The target was a DUF6950 domain-containing protein from an unclassified member of the Caudoviricetes. The site combined its N-terminus with neighbouring loops and helices, and the binder was a nanobody. All structures and binding effects here were computed, and none should be taken as an experimental finding.

Target sequence: MSRLPDWHSRFVAFIDEMRRTPFQWGNDCGPAFAGRCITVLTGEPNPAEKYIGAYTTRAGAIRAMKEAGFTDLKQAVISFLGEPSHPSMGFTGDIACIPNNSPLGYSLGIVNGERIFFRRPDGIGTLGLLDADSVFKI

Starting nanobody: EVQLVESGGGLVQAGGSLGLSCSASGLSGKIFFMGWYRQAPGKQREFVARITNIGIIFYADTVKGRFTISRDNAKNTVYLQMNSLKPEDTAVYYCSSRENPGNEYWGQGTLVTVSS

In silico complex, binder last:
Amino acid sequence: MSRLPDWHSRFVAFIDEMRRTPFQWGNDCGPAFAGRCITVLTGEPNPAEKYIGAYTTRAGAIRAMKEAGFTDLKQAVISFLGEPSHPSMGFTGDIACIPNNSPLGYSLGIVNGERIFFRRPDGIGTLGLLDADSVFKI
Amino acid sequence: EVQLVESGGGLVQAGGSLGLSCSASGLSGKIFFMGWYRQAPGKQREFVARITNIGIIFYADTVKGRFTISRDNAKNTVYLQMNSLKPEDTAVYYCSSRENPGNEYWGQGTLVTVSS
């Protein structure tokens, strides 16, 4: 997996877009988010393209994961990125996996330095990188 | 140390075919995926194809239907069969691999030249 030479400019633009646009379940949650991050940094086809716009609600997102045979979101991302690394290996643009109490078991965020930025239905949250469960290297 | 070695590059006429291979050695873990990238002169390196250890395959839209990726897990070898070659396919082709967990490795590349 290879980042584009201009990956940092693409990353900055992606973060700006996240700040300006409303949350959309089919783009901003689940494997589609991880796949969007891959495409932004690498220009590769989104490996989770079938999930883009496939659901518009929290319940729909949970159903889509279960119908695909995944018990949680971390397992879904492992299916196309492999096993994640310890959070200390996180670098700007990597995907962070954050445990939560949802039926998906995790939220996904994007690493920015020592912080993780993640989408919520009501805005953008941040978290310390070392508070993540794991990171997926991009 | 992990090393990826590509082979099979060369000169071929438009409409022709060429097979590439890449062998991985010096592995410290299990390979999760192997794949191919290419870089034409003056252009950015672009994704071509990827295959996971369980046989899930991804192609760039520009090569779908013409290129076939396959893998021999026992030999840690990936193959790229390139058919219906076009001058636009001229590039240095790079092999890549991802181990579990997270480490990625790159070959030195093999040149493919497609003449019109």
């Amino acid at each position: 997996m290879s980042r584009l030479p201009d990956w940092h400019s693409r990353f900055v633009a992606f973060i700006d877009e996240m700040r300006r646009t409303p949350f959309q379940w089919g783009n901003d949650c689940g494997p589609a988010f991880a796949g969007r991050c891959i495409t932004v940094l690498t220009g590769e086809p989104n490996p989770a393209e079938k999930y883009i716009g496939a659901y518009t609600t929290r319940a729909g997102a949970i159903r889509a994961m279960k119908e695909a045979g995944f018990t949680d979101l971390k397992q879904a991302v492992i299916s196309f990125l492999g096993e994640p690394s310890h959070p200390s290996m996180g670098f700007t643009g990597d995907i962070a996996c954050i445990p939560n109490n949802s039926p998906l078991g995790y939220s996904l965020g994007i690493v920015n330095g020592e912080r993780i930025f993640f989408r919520r239905p009501d805005g953008i949250g941040t978290l310390g990188l070392l508070d993540a469960d794991s990171v997926f290297k991009i | 140390e992990v090393q990826l070695v590509e082979s099979g590059g060369g000169l071929v006429q438009a409409g022709g075919s060429l097979g590439l291979s890449c062998s991985a050695s010096g592995l410290s873990g299990k390979i999760f995926f192997m794949g191919w990238y290419r870089q034409a002169p003056g252009k950015q390196r672009e994704f071509v194809a990827r295959i996971t250890n369980i046989g899930i395959i991804f192609y760039a839209d520009t090569v779908k239907g013409r290129f076939t990726i396959s893998r021999d897990n026992a030999k840690n070898t990936v193959y790229l069969q390139m058919n219906s070659l076009k001058p636009e396919d001229t590039a240095v082709y790079y092999c890549s691999s991802r181990e579990n967990p997270g480490n990625e490795y790159w070959g030195q590349g093999t040149l493919v030249t497609v003449s019109s």

Numbering is sequential along each chain, and residues belong to the binder unless marked as the target's. Each variant was built on and compared with the template, the best design up to that point.

Variant 1 changed G to S at position 29, F to L at 32 and N to R at 100. G29 had no steady partner, F32 in CDR1 lay against target F80, L81 and G82, and N100 in CDR3 hydrogen-bonded to the backbone of target E83. The predicted verdict was greatly reduced binding. No reliable pose emerged to show why.

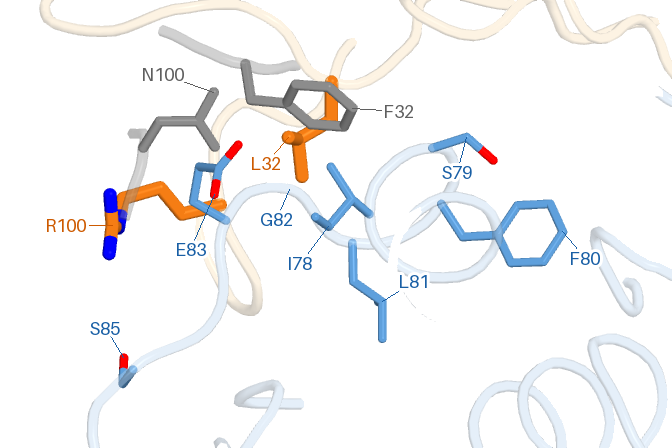
F to L at 32 and N to R at 100 near target F80 and E83, with old side chains gray, new ones orange and target residues blue. Only one of the repeated predictions is pictured each time, with dashes for its possible hydrogen bonds; a bond that most other predictions lack is treated as absent in the text.

Variant 2 changed F to S at position 32, F to V at 33, R to W at 98 and P to Y at 101. F32 covered target F80 to G82, F33 met target M1, R98 bonded to the backbone of target L81 and K137, and P101 grazed target E83 to S85. Predicted affinity was sharply diminished. The binder could not be placed reliably, perhaps because two packing rings and the arginine went together.

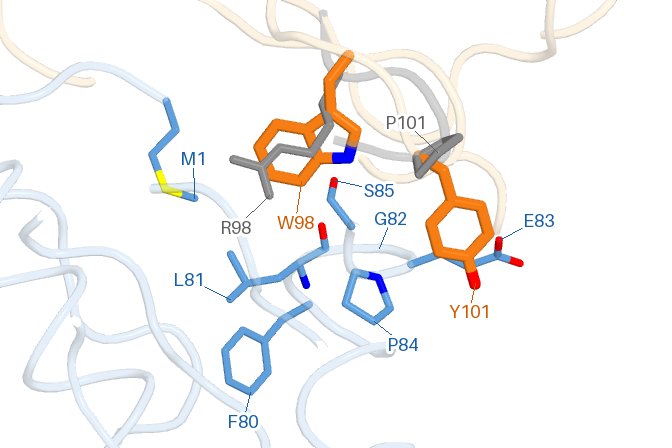
P to Y at 101 and R to W at 98, overlaid on the template pose near target L81 and E83.

Variant 3 changed F to W at position 33, against target M1, and I to L at 56, which brushed target S79. The binder was expected to gain affinity, and it became the template. Both new residues kept the same partners, while framework Y37 lost its hydrogen bonds to the backbone of target M1 and S2. These contacts did not explain the gain.

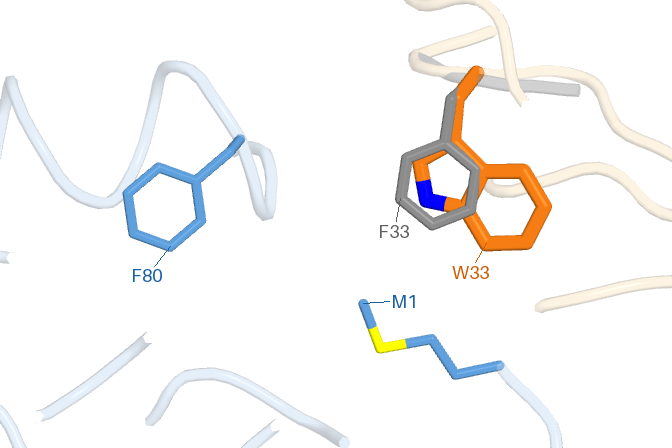
F to W at 33 beside target M1 and F80.

Variant 4 changed F to Y at position 32, L to Y at 56, R to E at 98 and N to Y at 100. The old residues lined target S79 to E83, with R98 and N100 bonding to backbone. The changes were predicted to make binding far weaker. No dependable pose remained. Glutamate cannot donate hydrogen bonds to backbone carbonyls as arginine does, which may have contributed.

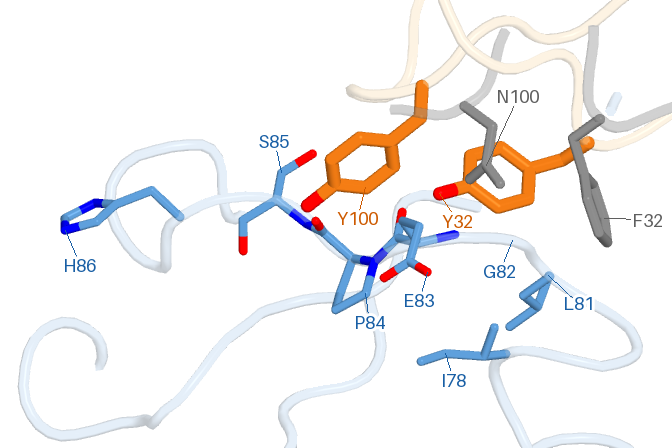
F to Y at 32 and N to Y at 100, overlaid on the template pose near target L81 and E83.

Variant 5 changed F to L at position 32, F to Y at 58 and N to R at 100. F32 had rested on target F80 to G82, F58 in CDR2 on target P47, and N100 on target E83. The computed verdict was improved binding, and all three were carried forward.

The pose shifted, bringing L32 onto target S79 and W33 against target F80, with a hydrogen bond to its backbone. Y58 spread across target P45, P47 and E49 and bonded to the backbone of target P47, while R100 formed a salt bridge with target E83. The added hydroxyl and charge pair plausibly helped. Since L32 and R100 were also in variant 1, their value apparently depended on the surrounding sequence.

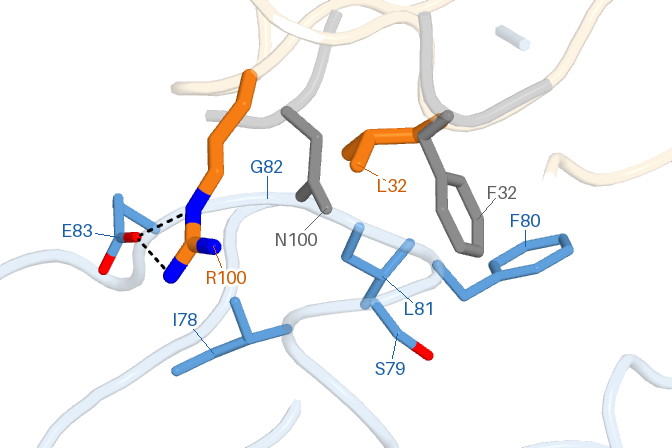
F to L at 32 and N to R at 100 near target S79 and E83, with the old binder overlaid on the new pose.

Variant 6 changed I to L at position 54, P to S at 101, G to A at 102 and E to D at 104. I54 met target F70, P101 paired backbones with target E83, G102 skimmed target L81 and G82, and E104 lay on target M1 and bonded to its backbone. Modelled affinity improved, making this the template.

L54 stayed on target F70 and D104 kept the hydrogen bond. S101 only grazed target E83, whose backbone now paired with that of R100, and A102 settled against target G82. The extra methyl and the removal of proline may have seated CDR3 better, though neither was tested alone.

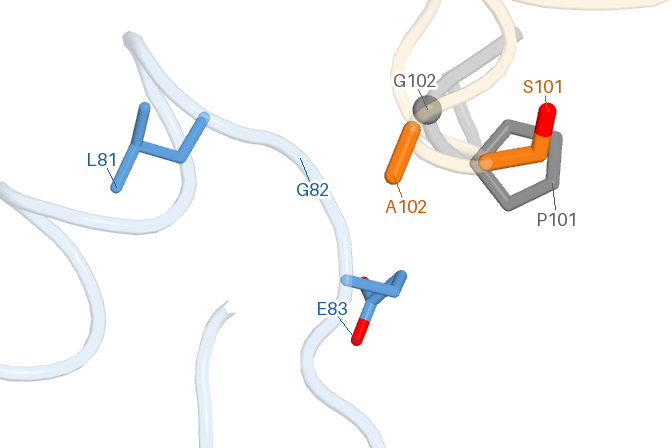
P to S at 101 and G to A at 102 beside target L81, G82 and E83.

Variant 7 changed L to Y at position 32, Y to H at 58, R to A at 98 and D to W at 104. Their partners had included target S79, P47, L81 and M1, respectively. A large loss in affinity was predicted. There was no credible pose, possibly because three hydrogen-bonding side chains were replaced at once.

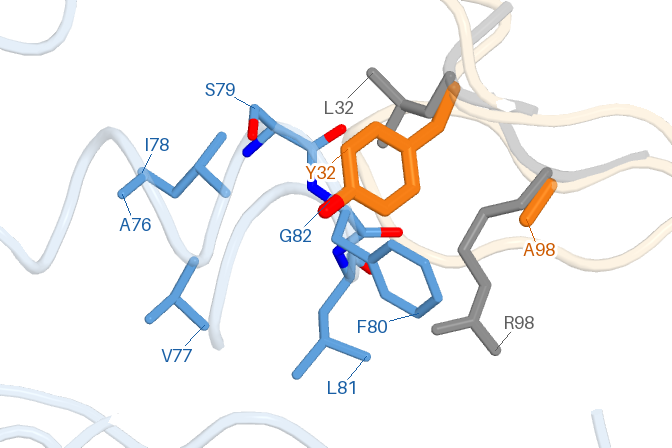
L to Y at 32 and R to A at 98, overlaid on the template pose near target S79 and L81.

Variant 8 changed L to S at position 54, against target F70, and R to F at 98, bonded to the backbone of target L81. Binding was expected to be much weaker. The pose was uncertain, but serine offers little nonpolar surface and phenylalanine no side-chain hydrogen bond, so either could have been responsible.

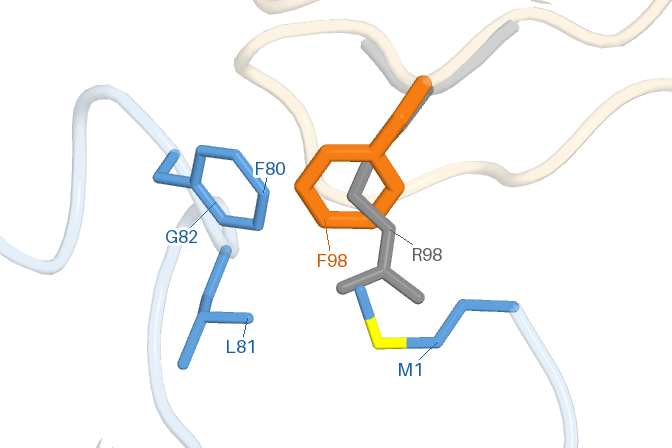
R to F at 98, overlaid on the template pose near target M1 and L81.

Variant 9 changed L to F at position 54, L to M at 56 and Y to H at 58. These CDR2 residues had touched target F70, K50 and the patch around P47, respectively. The modelled verdict was greatly reduced binding. No pose was trustworthy, though the shorter histidine may have missed the backbone that tyrosine reached.

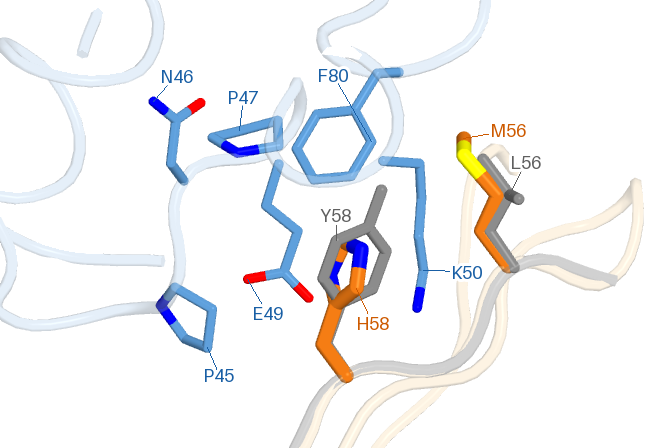
Y to H at 58 and L to M at 56, overlaid on the template pose near target P47 and K50.

Variant 10 changed L to K at position 32, on target S79, and R to N at 98, on target L81. Predicted affinity fell steeply. The binder found no settled placement, perhaps because lysine put charge into a packing site or asparagine lacked arginine's reach.

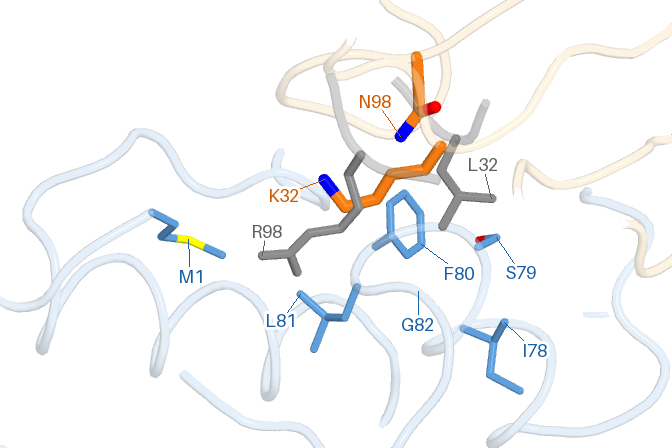
L to K at 32 and R to N at 98 near target S79 and L81.

Variant 11 changed L to V at position 32, N to A at 53, I to L at 57 and Y to R at 58. L32 met target S79, N53 and I57 grazed target S79 and K50, and Y58 covered target P45, P47, E49 and F80. The binder was expected to lose much of its affinity. No clear pose emerged, and losing the ring against the target prolines was one plausible cause.

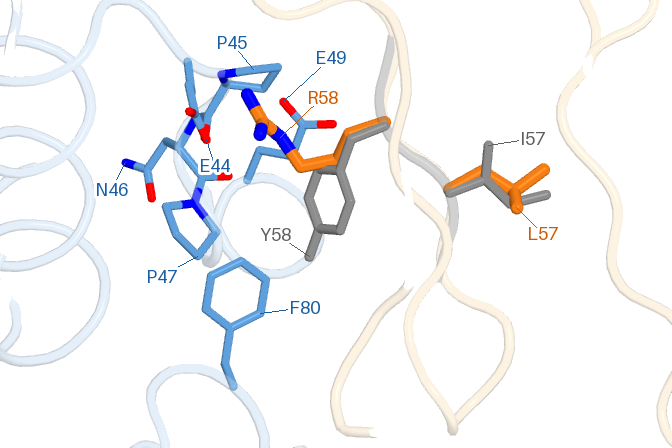
Y to R at 58 and I to L at 57, overlaid on the template pose near target P45 and P47.

Variant 12 changed R to I at position 98, bonded to target L81, and E to A at 99, barely reaching target G82. The pair was predicted to make binding far weaker. The pose was unresolved, but the marginal contact of E99 made the missing arginine the likelier cause.

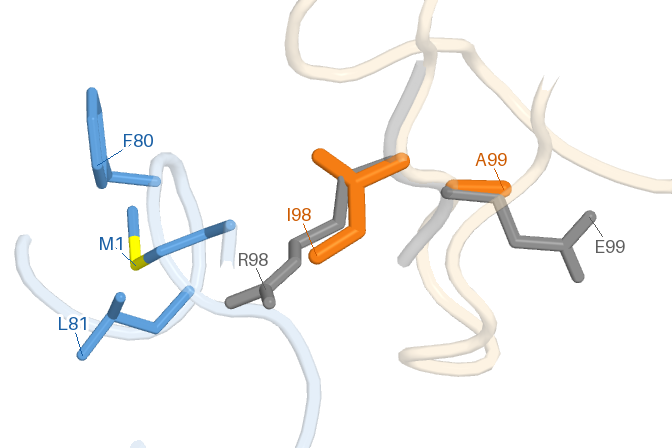
R to I at 98 and E to A at 99, overlaid on the template pose near target M1 and L81.

Variant 13 changed L to Y at position 32, R to K at 100 and D to H at 104, which had engaged target S79, E83 and M1, respectively. The computed verdict was much poorer binding. Without a reliable pose, crowding by the larger tyrosine remained only a possibility.

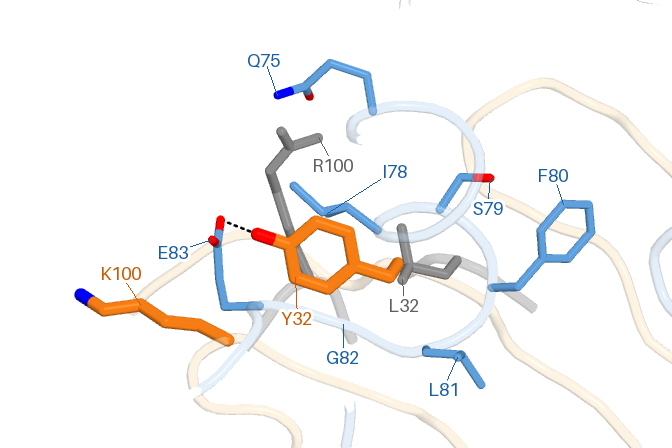
L to Y at 32 and R to K at 100 near target S79 and E83.

Variant 14 changed R to K at position 100, salt-bridged to target E83, and A to G at 102, against target G82. Modelled affinity was diminished. K100 kept the backbone pairing but lacked the salt bridge despite its charge, and G102 only skimmed the surface. CDR2 also lost packing against target F70 and F80. Arginine's forked head, alanine's methyl or both probably helped hold CDR3 in place.

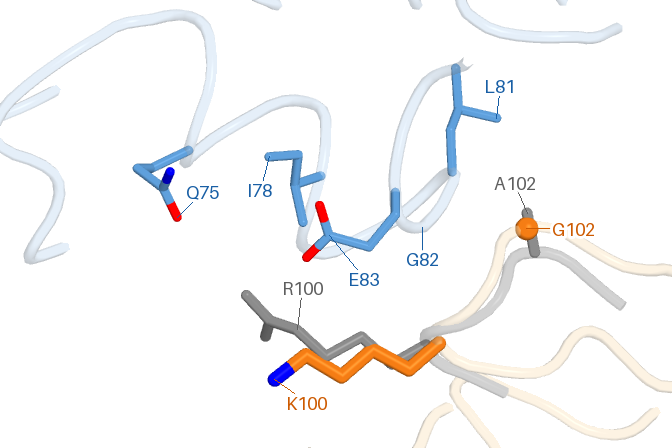
R to K at 100 and A to G at 102 beside target G82 and E83.

Variant 15 changed Y to M at position 58, R to Y at 98 and R to K at 100, previously bonded to target P47, L81 and E83. The binder showed a large predicted loss in affinity. It had no convincing pose, perhaps because CDR2 and CDR3 were loosened together.

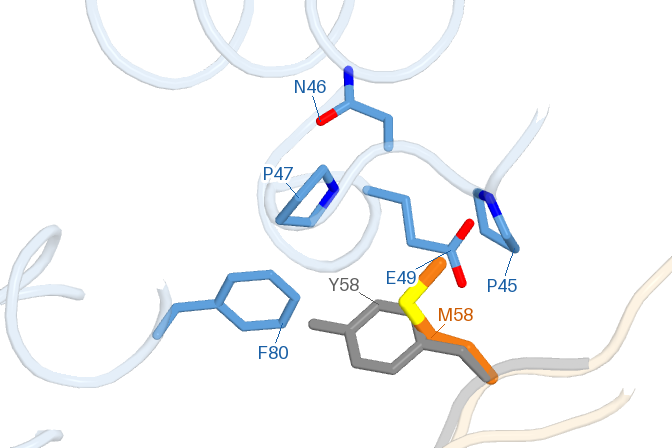
Y to M at 58, overlaid on the template pose near target P45, P47 and E49.

Variant 16 changed L to V at position 32, R to G at 50, L to T at 54 and R to Y at 98. R50 had formed a salt bridge with target E44, and the others met target S79, F70 and L81. Binding was expected to be far weaker. No firm pose was found, and removing both arginines may have cost too many polar contacts.

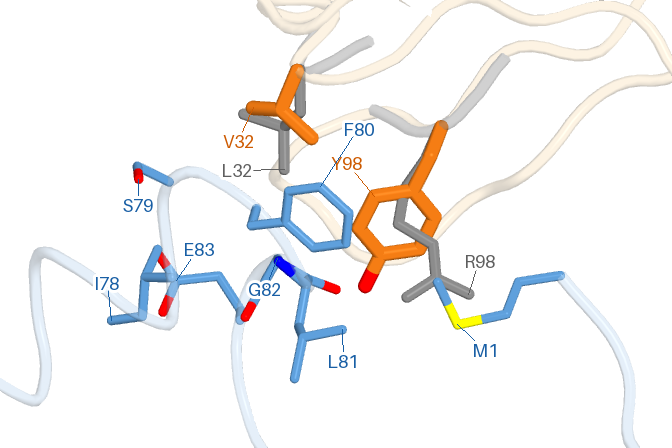
R to Y at 98 and L to V at 32, overlaid on the template pose near target S79 and L81.

Variant 17 changed K to S at position 30, which had no steady partner, and D to S at 104, bonded to the backbone of target M1. The predicted verdict was essentially unchanged binding, and the template stayed. Neither serine held a contact, and CDR2 lost packing against target F70 and F80. W33 regained target M1 and R98 its bond to target K137, which may have compensated.

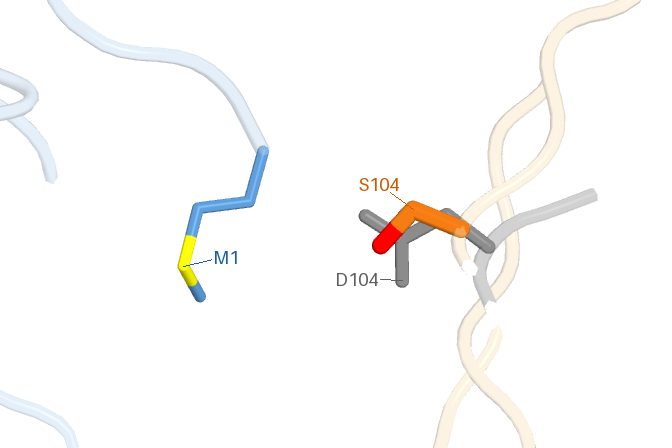
D to S at 104 beside target M1.

Variant 18 changed T to K at position 52, N to T at 53 and Y to F at 58. T52 had leaned on target F80, N53 brushed target S79, and Y58 bonded to target P47. Predicted affinity was greatly diminished. K52 still met target F80, T53 had no steady partner, and F58 touched only target P47, without the hydrogen bond. L32 and L54 lost their packing too. The missing hydroxyl probably mattered, though the long lysine could also have displaced CDR2.

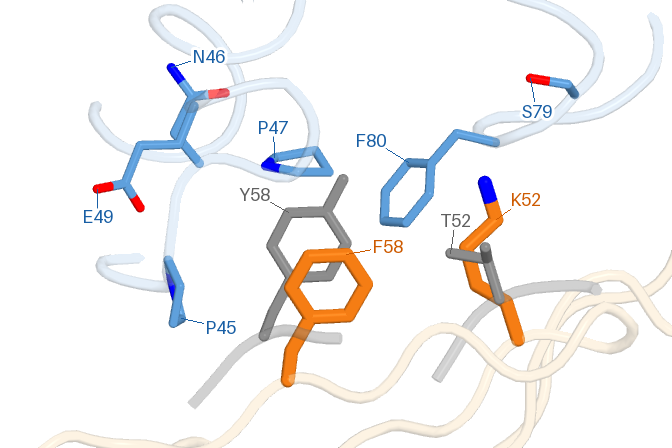
Y to F at 58 and T to K at 52 near target P47 and F80.

The best design was variant 6, which carried the changes of variants 3 and 5 and was predicted to bind far better than the start.

Final sequence: EVQLVESGGGLVQAGGSLGLSCSASGLSGKILWMGWYRQAPGKQREFVARITNLGLIYYADTVKGRFTISRDNAKNTVYLQMNSLKPEDTAVYYCSSRERSANDYWGQGTLVTVSS

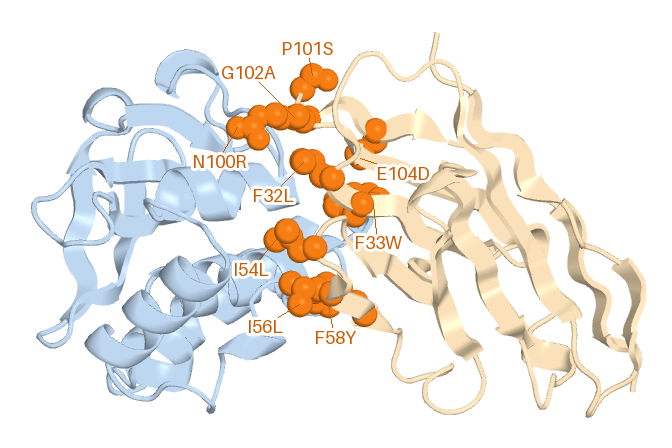
The final complex, with the target pale blue, the binder pale orange and side chains that differ from the start as orange spheres.

The predictions favored a CDR3 that gripped target L81 to E83, with R98 bonding to backbone, R100 supplying a salt bridge and a small A102 against target G82. They also favored tyrosine at 58, offering a ring and a hydroxyl to the loop around target P47. Tryptophan at 33 and threonine at 52 met target F80, leucines at 32, 54 and 56 supplied surrounding packing, and Y37 and R50 gave target E44 polar partners. Positions 30 and 104 tolerated serine.

The predictions argued against replacing R98 or Y58, since every variant that did so fared far worse, and less firmly against lysine at 100 or tyrosine at 32. All of these changes came with others, so each preference remained an inference.